# A Minibinder Against S-Adenosylmethionine Decarboxylase

A tryptophan, set among histidines and tyrosines on a face of β-strands, marks the site studied here on the S-adenosylmethionine decarboxylase proenzyme from Thermodesulfobacteriota. A 66-residue minibinder lies across this face, meeting it mainly through two helices. All structures and effects described here are computed, and none rests on a binding measurement.

Target sequence: MICAGKHLILELWGCKGEILDSESLIKEMLKKGVEVCGAKLKEIKTHKFNPQGLSAVALLNESYLSIHSWPEVGYAAVDIYTCAPHVDPERIVEIVKTYLRPQKMHMLNLSRGVTH

Starting binder: RKSFAEQFSPEDLRSMGQRYGALFILLEDHPELVERAYQALLAQYPDPEMQAIINDAYRRFQEARQ

Each trial makes one or more substitutions in the incumbent, the best design so far, and is compared with it. Substitutions always refer to the binder.

## The rim and the flanks of the interface

The first trial pairs Gln18Glu in helix 1 with Gln39Glu in helix 2, and predicted affinity is essentially unaltered. Gln18 only grazes the target's Phe49, Gln39 has no lasting partner, and neither glutamate finds one. Although the pose shifts, these peripheral positions seem to tolerate negative charge. The starting design remains the incumbent.

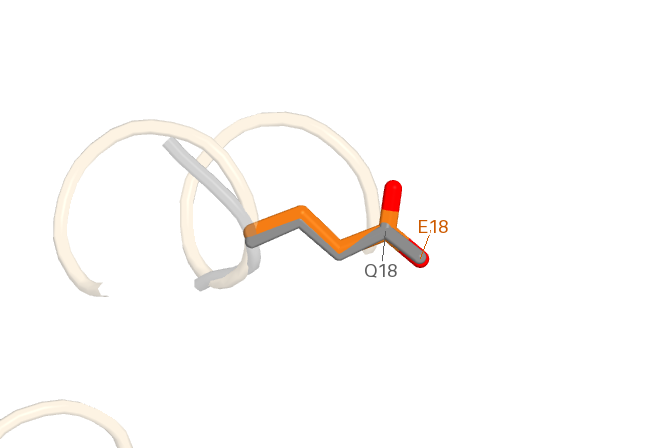
Gln18Glu, with the old binder overlaid on the new pose, the old side chain gray and the new one orange; target residues, blue in the close-ups, are too distant to appear here. Only one of the repeated predictions is pictured each time, with dashes for its possible hydrogen bonds; the description keeps to bonds found in a majority of the models.

Carrying Tyr45Ile, in the loop after helix 2, the binder forms a weaker predicted interaction. The tyrosine hydrogen-bonds to the target's Tyr75, whereas isoleucine, shorter and nonpolar, makes no sustained contact. The binder's Gln44 gains a contact with the target's Leu108, apparently too little to compensate.

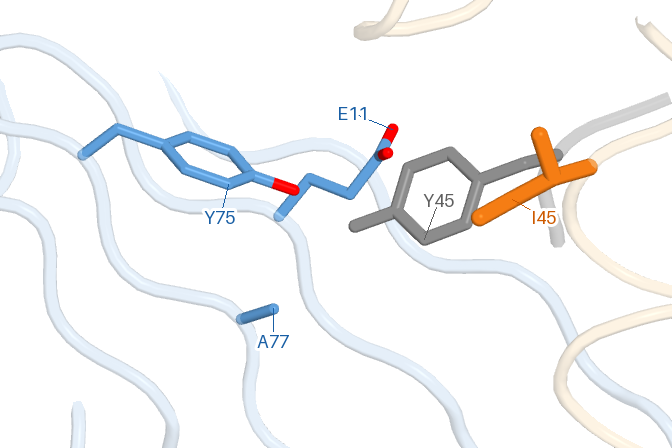
Tyr45Ile beside the target's Glu11, Tyr75 and Ala77.

If Arg36Asn is made in helix 2, binding is likely to be poorer. Arginine lies against the target's His7 and Tyr81 and hydrogen-bonds to His7 and the Leu110 backbone. Asparagine touches and hydrogen-bonds to Tyr81 alone. A short polar amide seems a poor replacement for a side chain that covers more of this surface.

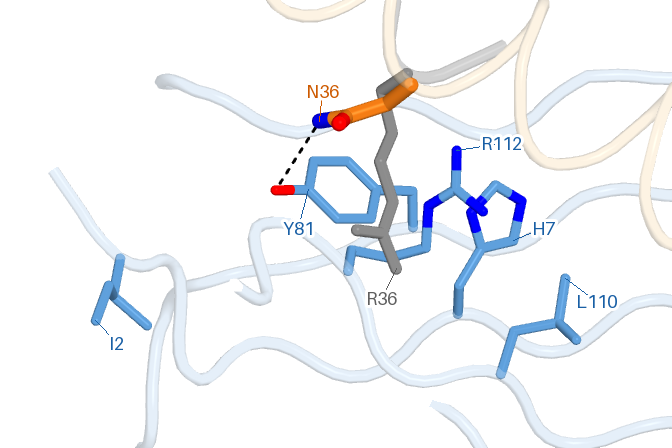
Arg36Asn among the target's His7, Tyr81, Leu110 and Arg112.

In terms of predicted binding, Gln7Arg in the N-terminal loop together with Tyr45Phe is a large step backward. The pose shifts: position 7 trades a glancing contact with the target's Trp13 for a backbone hydrogen bond to Asn50, and the binder's Asp12 also meets Asn50. Phe45, lacking the hydroxyl, leaves the target's Tyr75 for Pro51 and Glu72. Both replacements of Tyr45 thus forfeit its hydrogen bond, which suggests that the bond matters, though Arg7 may share the blame here.

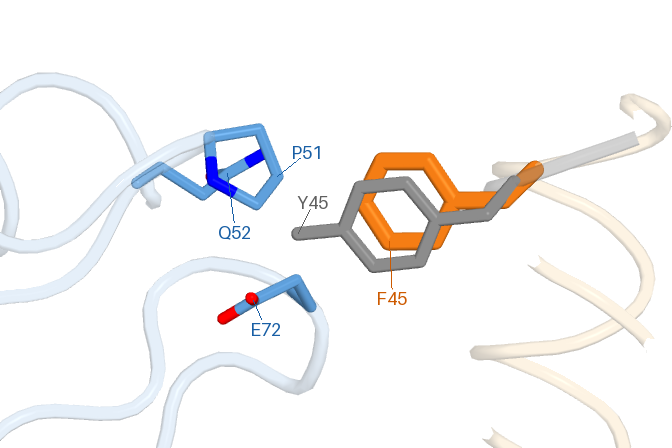
Tyr45Phe with the target's Pro51, Gln52 and Glu72, the old binder overlaid on the new pose.

## Helix 1 and the aromatic cluster

Within helix 1, Ala22Pro decreases predicted affinity. Alanine fits against the target's Phe49, but proline loses that contact, the pose moves, and the binder's Arg19 gives up its hydrogen bond to the target's Gln52 backbone. Proline lacks the amide hydrogen needed within a helix, so local distortion is a plausible cause.

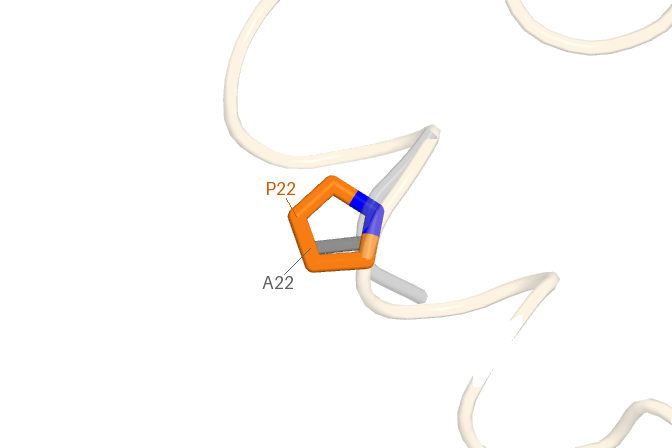
Ala22Pro, with the old binder overlaid on the new pose and no target residue near enough to draw.

Carrying Arg19Met in helix 1 and Ala43Ile in helix 2, the binder is predicted to interact far more weakly. In the incumbent, Arg19 rests among the target's Phe49, His68 and Trp70 and hydrogen-bonds to the backbone of Gln52 and Ser69, while Ala43 touches Leu110. The variant cannot be placed reliably on the target. Methionine lacks arginine's side-chain donors and isoleucine might crowd Leu110, but the two effects cannot be separated.

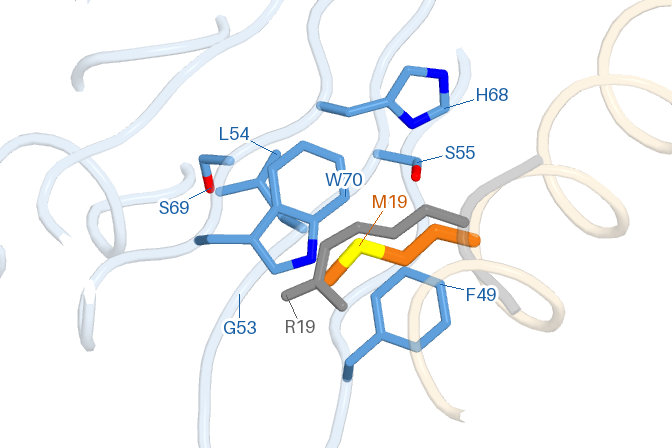
Arg19Met with the target's Phe49, His68, Ser69 and Trp70.

If Arg19Met is instead combined with Arg36Gln, binding is likely to be much poorer. In a shifted pose, Met19 retains the target's Phe49 and Trp70 and makes a backbone hydrogen bond with the latter, but loses His68, Gln52 and Ser69. Gln36 keeps none of arginine's contacts. The recurrence of Arg19Met suggests that this cluster suits a cation able to stack on rings and donate hydrogen bonds, although neither trial isolates it.

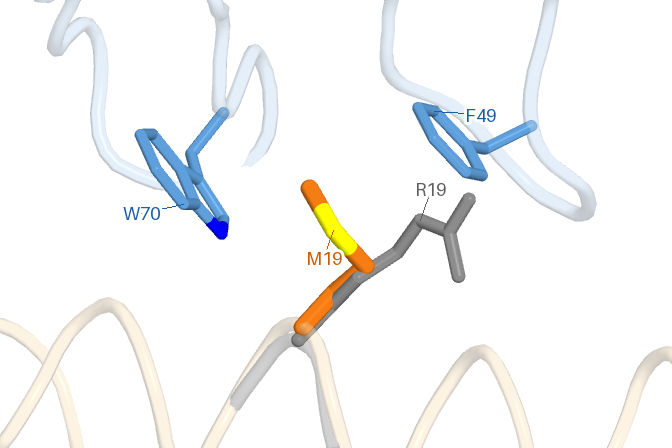
Arg19Met beside the target's Phe49 and Trp70, the old binder overlaid on the new pose.

In terms of predicted binding, Asp12Tyr in helix 1 is an improvement. Aspartate sits close to the like charge of the target's Glu72, whereas tyrosine lies against Trp70 and Val73. The gain probably combines relief of repulsion with burial of nonpolar surface. It comes despite the binder's Arg19 losing its bond to Gln52, which therefore seems dispensable. This variant becomes the incumbent.

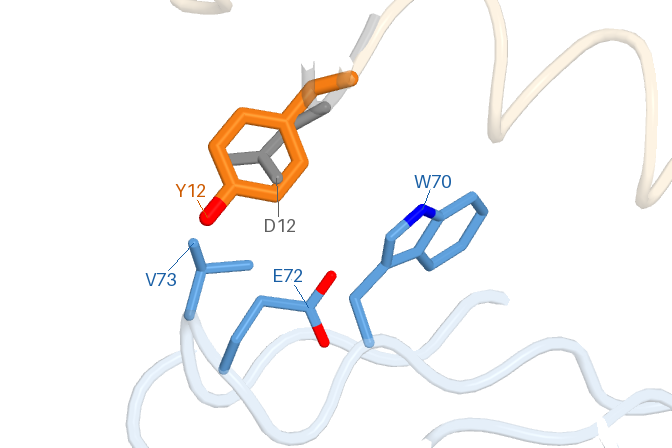
Asp12Tyr with the target's Trp70, Glu72 and Val73.

## Along the strands and the Trp70 edge

Within helix 2, Gln44Asp greatly decreases predicted affinity. Both residues touch the target's Ile9, but aspartate brings a negative charge near the target's Glu11 and Asp79, and repulsion is a reasonable inference. The disturbance spreads: the binder's Leu23 leaves His68, Leu33 leaves Tyr81, and Arg36 loses its hydrogen bond to His7.

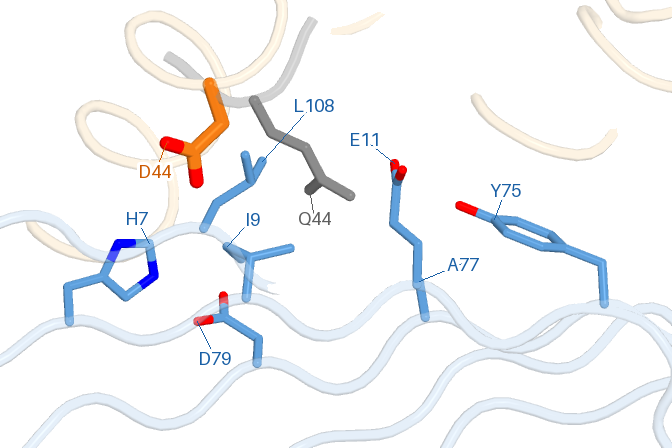
Gln44Asp among the target's Ile9, Glu11, Tyr75 and Asp79.

Carrying Tyr12Leu and Met16Phe, a helical turn apart, the binder forms a stronger predicted interaction. Leu12 keeps the target's Val73 and exchanges Trp70 for Glu72, now approached without a charge. Phe16 retains methionine's contact with Trp70 and adds Tyr75. An aromatic ring plausibly suits these aromatic neighbours, with leucine covering the adjoining loop, but the credit belongs to the pair. Both substitutions pass into the new incumbent.

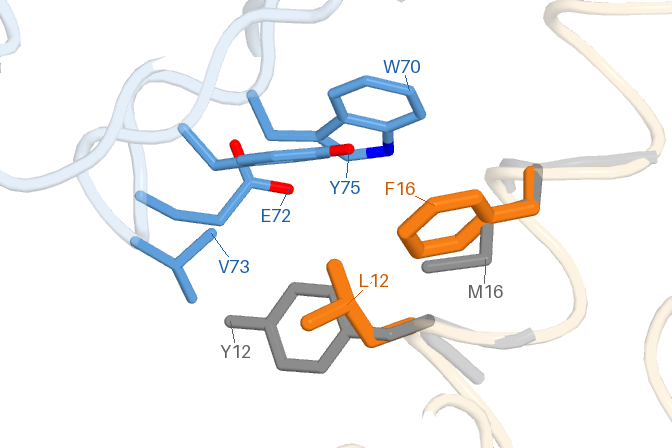
Tyr12Leu and Met16Phe with the target's Trp70, Glu72, Val73 and Tyr75.

If Glu6Ala in the N-terminal loop and Leu23Met in helix 1 are made, binding is likely to be comparable. Position 6 has no regular partner in either form, and methionine meets the target's His68 as leucine does. Elsewhere, the binder's Leu26 reaches Thr46 and its Asp29 forms a salt bridge with Lys45, while its Leu27 loses Tyr64. These changes may offset one another, and neither substitution is kept.

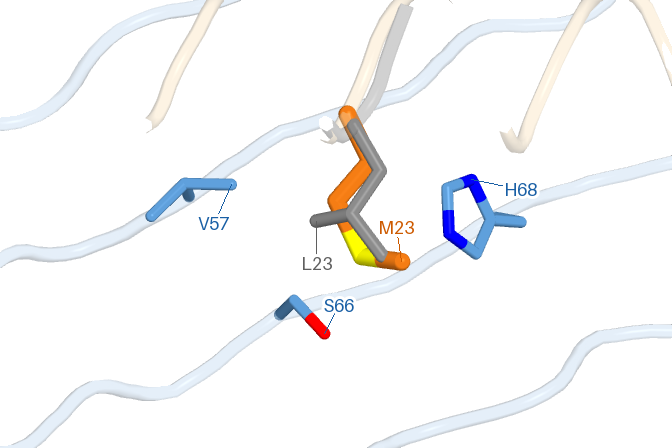
Leu23Met near the target's Val57, Ser66 and His68.

In terms of predicted binding, Ile25Glu in helix 1 is neither a gain nor a loss. Isoleucine makes no persistent contact, and glutamate merely brushes the target's Lys45. So fleeting an encounter probably adds little, even between opposite charges, and the incumbent stands.

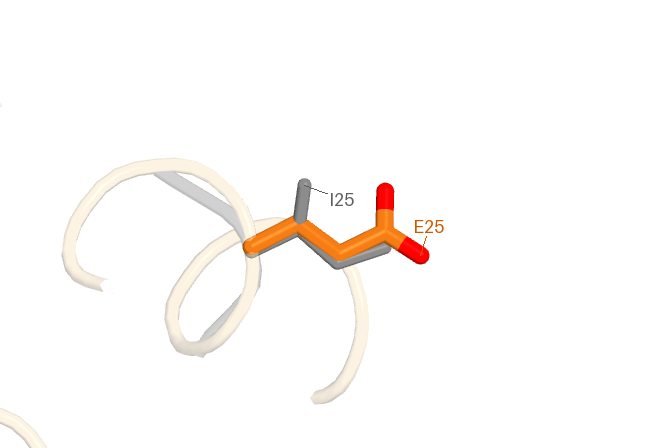
Ile25Glu, with no target residue close enough to be shown.

## The two helices around His68 and Tyr81

Introducing Leu23Trp and Arg36Met sharply decreases predicted affinity. Tryptophan spreads beyond the target's His68 to Tyr64, Ser66 and Asp79. Methionine adds Ile2 and Arg112 to Tyr81, by now the only partner of the incumbent's Arg36. Despite this wider reach, the binder's Arg19 loses His68 and its Leu27 loses Tyr64. The bulky indole may displace its neighbours in helix 1, though a cost from Met36 cannot be excluded.

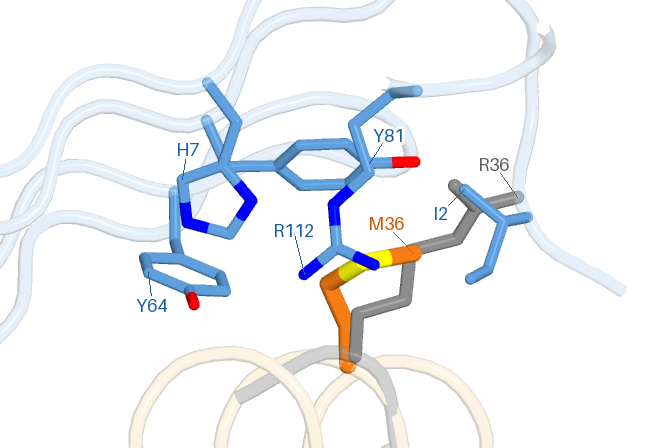
Arg36Met among the target's Ile2, His7, Tyr64, Tyr81 and Arg112.

Carrying Leu12Gln and Arg36Ala, the binder forms a weaker predicted interaction. Glutamine gives up the target's Glu72 and scarcely reaches Val73, consistent with a preference for a hydrophobic residue at position 12. Alanine still touches Tyr81 but offers it less surface, so either substitution could contribute.

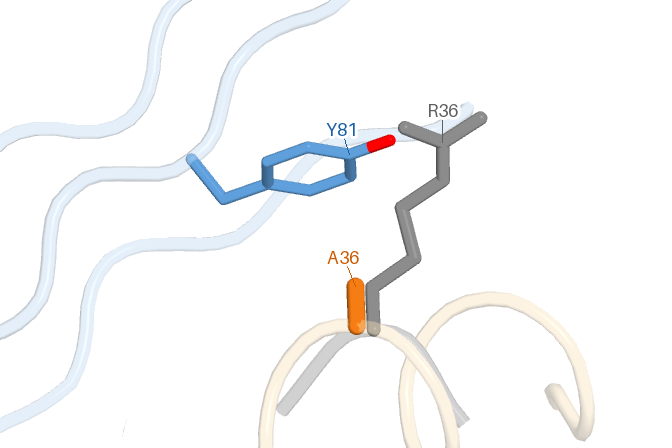
Arg36Ala beside the target's Tyr81.

If Ser15Thr and Leu23Met are made in helix 1, binding is likely to be about the same. Threonine preserves serine's hydrogen bond to the target's Trp70, and methionine again maintains the contact with His68. Both conserve the chemistry of the residue they replace, and neither is carried forward.

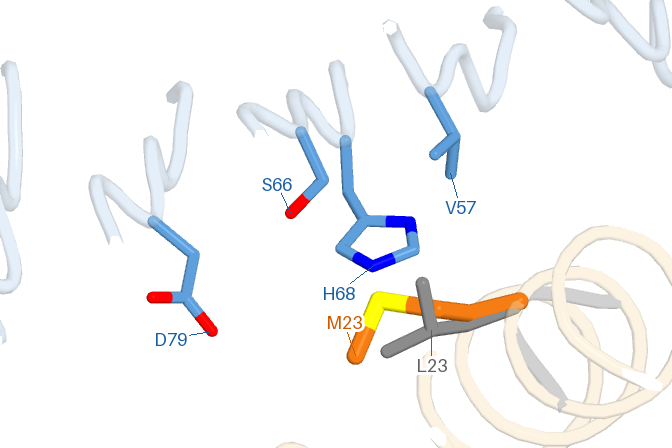
Leu23Met with the target's Val57, Ser66, His68 and Asp79.

In terms of predicted binding, Ser15Thr with Arg36Val is on a par with the incumbent, which is retained. The hydrogen bond to the target's Trp70 persists, and valine contacts Tyr64 as well as Tyr81. Position 36 therefore appears not to require a positive charge in this design, and a compact hydrophobic side chain can serve against the tyrosines.

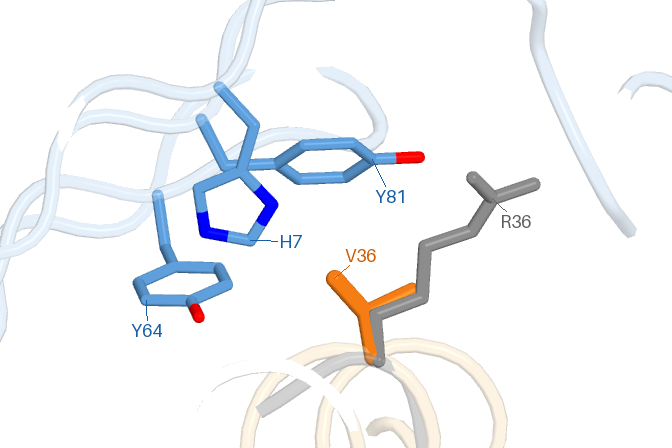
Arg36Val with the target's His7, Tyr64 and Tyr81.

Within helix 2, Leu33Asn greatly decreases predicted affinity. Leucine nestles against the target's Ser63, Tyr64 and Tyr81, whereas the variant yields no dependable pose from which to read contacts. A polar amide is presumably costly to bury against these rings, which suggests that Leu33 anchors this end of the helix.

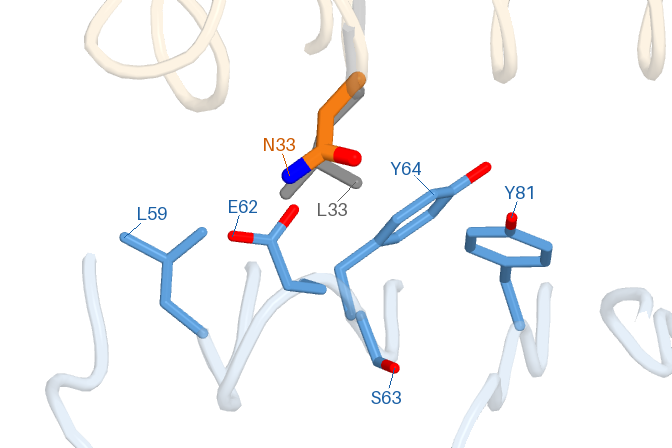
Leu33Asn near the target's Leu59, Ser63, Tyr64 and Tyr81, the variant overlaid on the earlier design's pose.

## The interface as a whole

The best design is the incumbent established by Tyr12Leu and Met16Phe. It differs from the start only by Asp12Leu and Met16Phe, yet is predicted to bind far better, with a confidently modelled interface.

Final binder: RKSFAEQFSPELLRSFGQRYGALFILLEDHPELVERAYQALLAQYPDPEMQAIINDAYRRFQEARQ

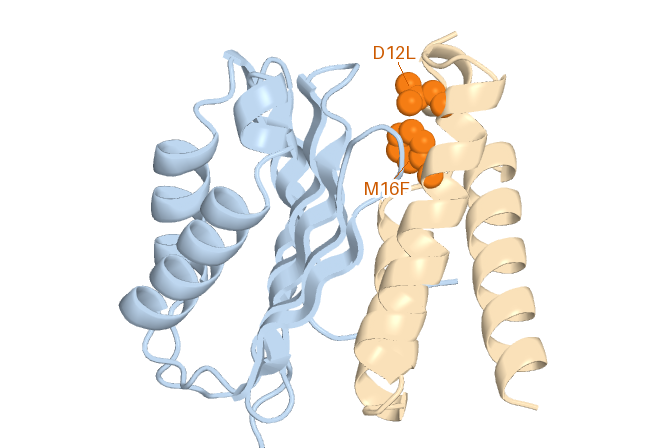
The whole final complex, with the target pale blue, the binder pale orange and the side chains that differ from the start as orange spheres.

Around the target's Trp70, the predictions favor a hydrophobic residue at binder position 12, with leucine alongside Phe16 the best combination tried. They also favor a small hydroxyl-bearing residue at 15, arginine at 19 within the aromatic cluster, alanine at 22 against Phe49, and leucine or methionine at 23 over His68. The binder's Phe4, Phe8, Leu26 and Leu27 supply further nonpolar contacts but are untested.

On helix 2 and the following loop, the predictions favor Leu33 against the target's Tyr64 and Tyr81, arginine or valine at 36, neutral Gln44, which hydrogen-bonds to Glu11 in the final model, and Tyr45 bonded to Tyr75. Peripheral positions 6, 18, 25 and 39 tolerate the changes tried.

The predictions weigh against aspartate at 12 or 44, where the target is itself acidic, proline at 22, asparagine at 33 or 36, and loss of the hydroxyl-bearing ring at 45. Less certainly, since these changes occur only in pairs, they also disfavor methionine at 19 and tryptophan at 23.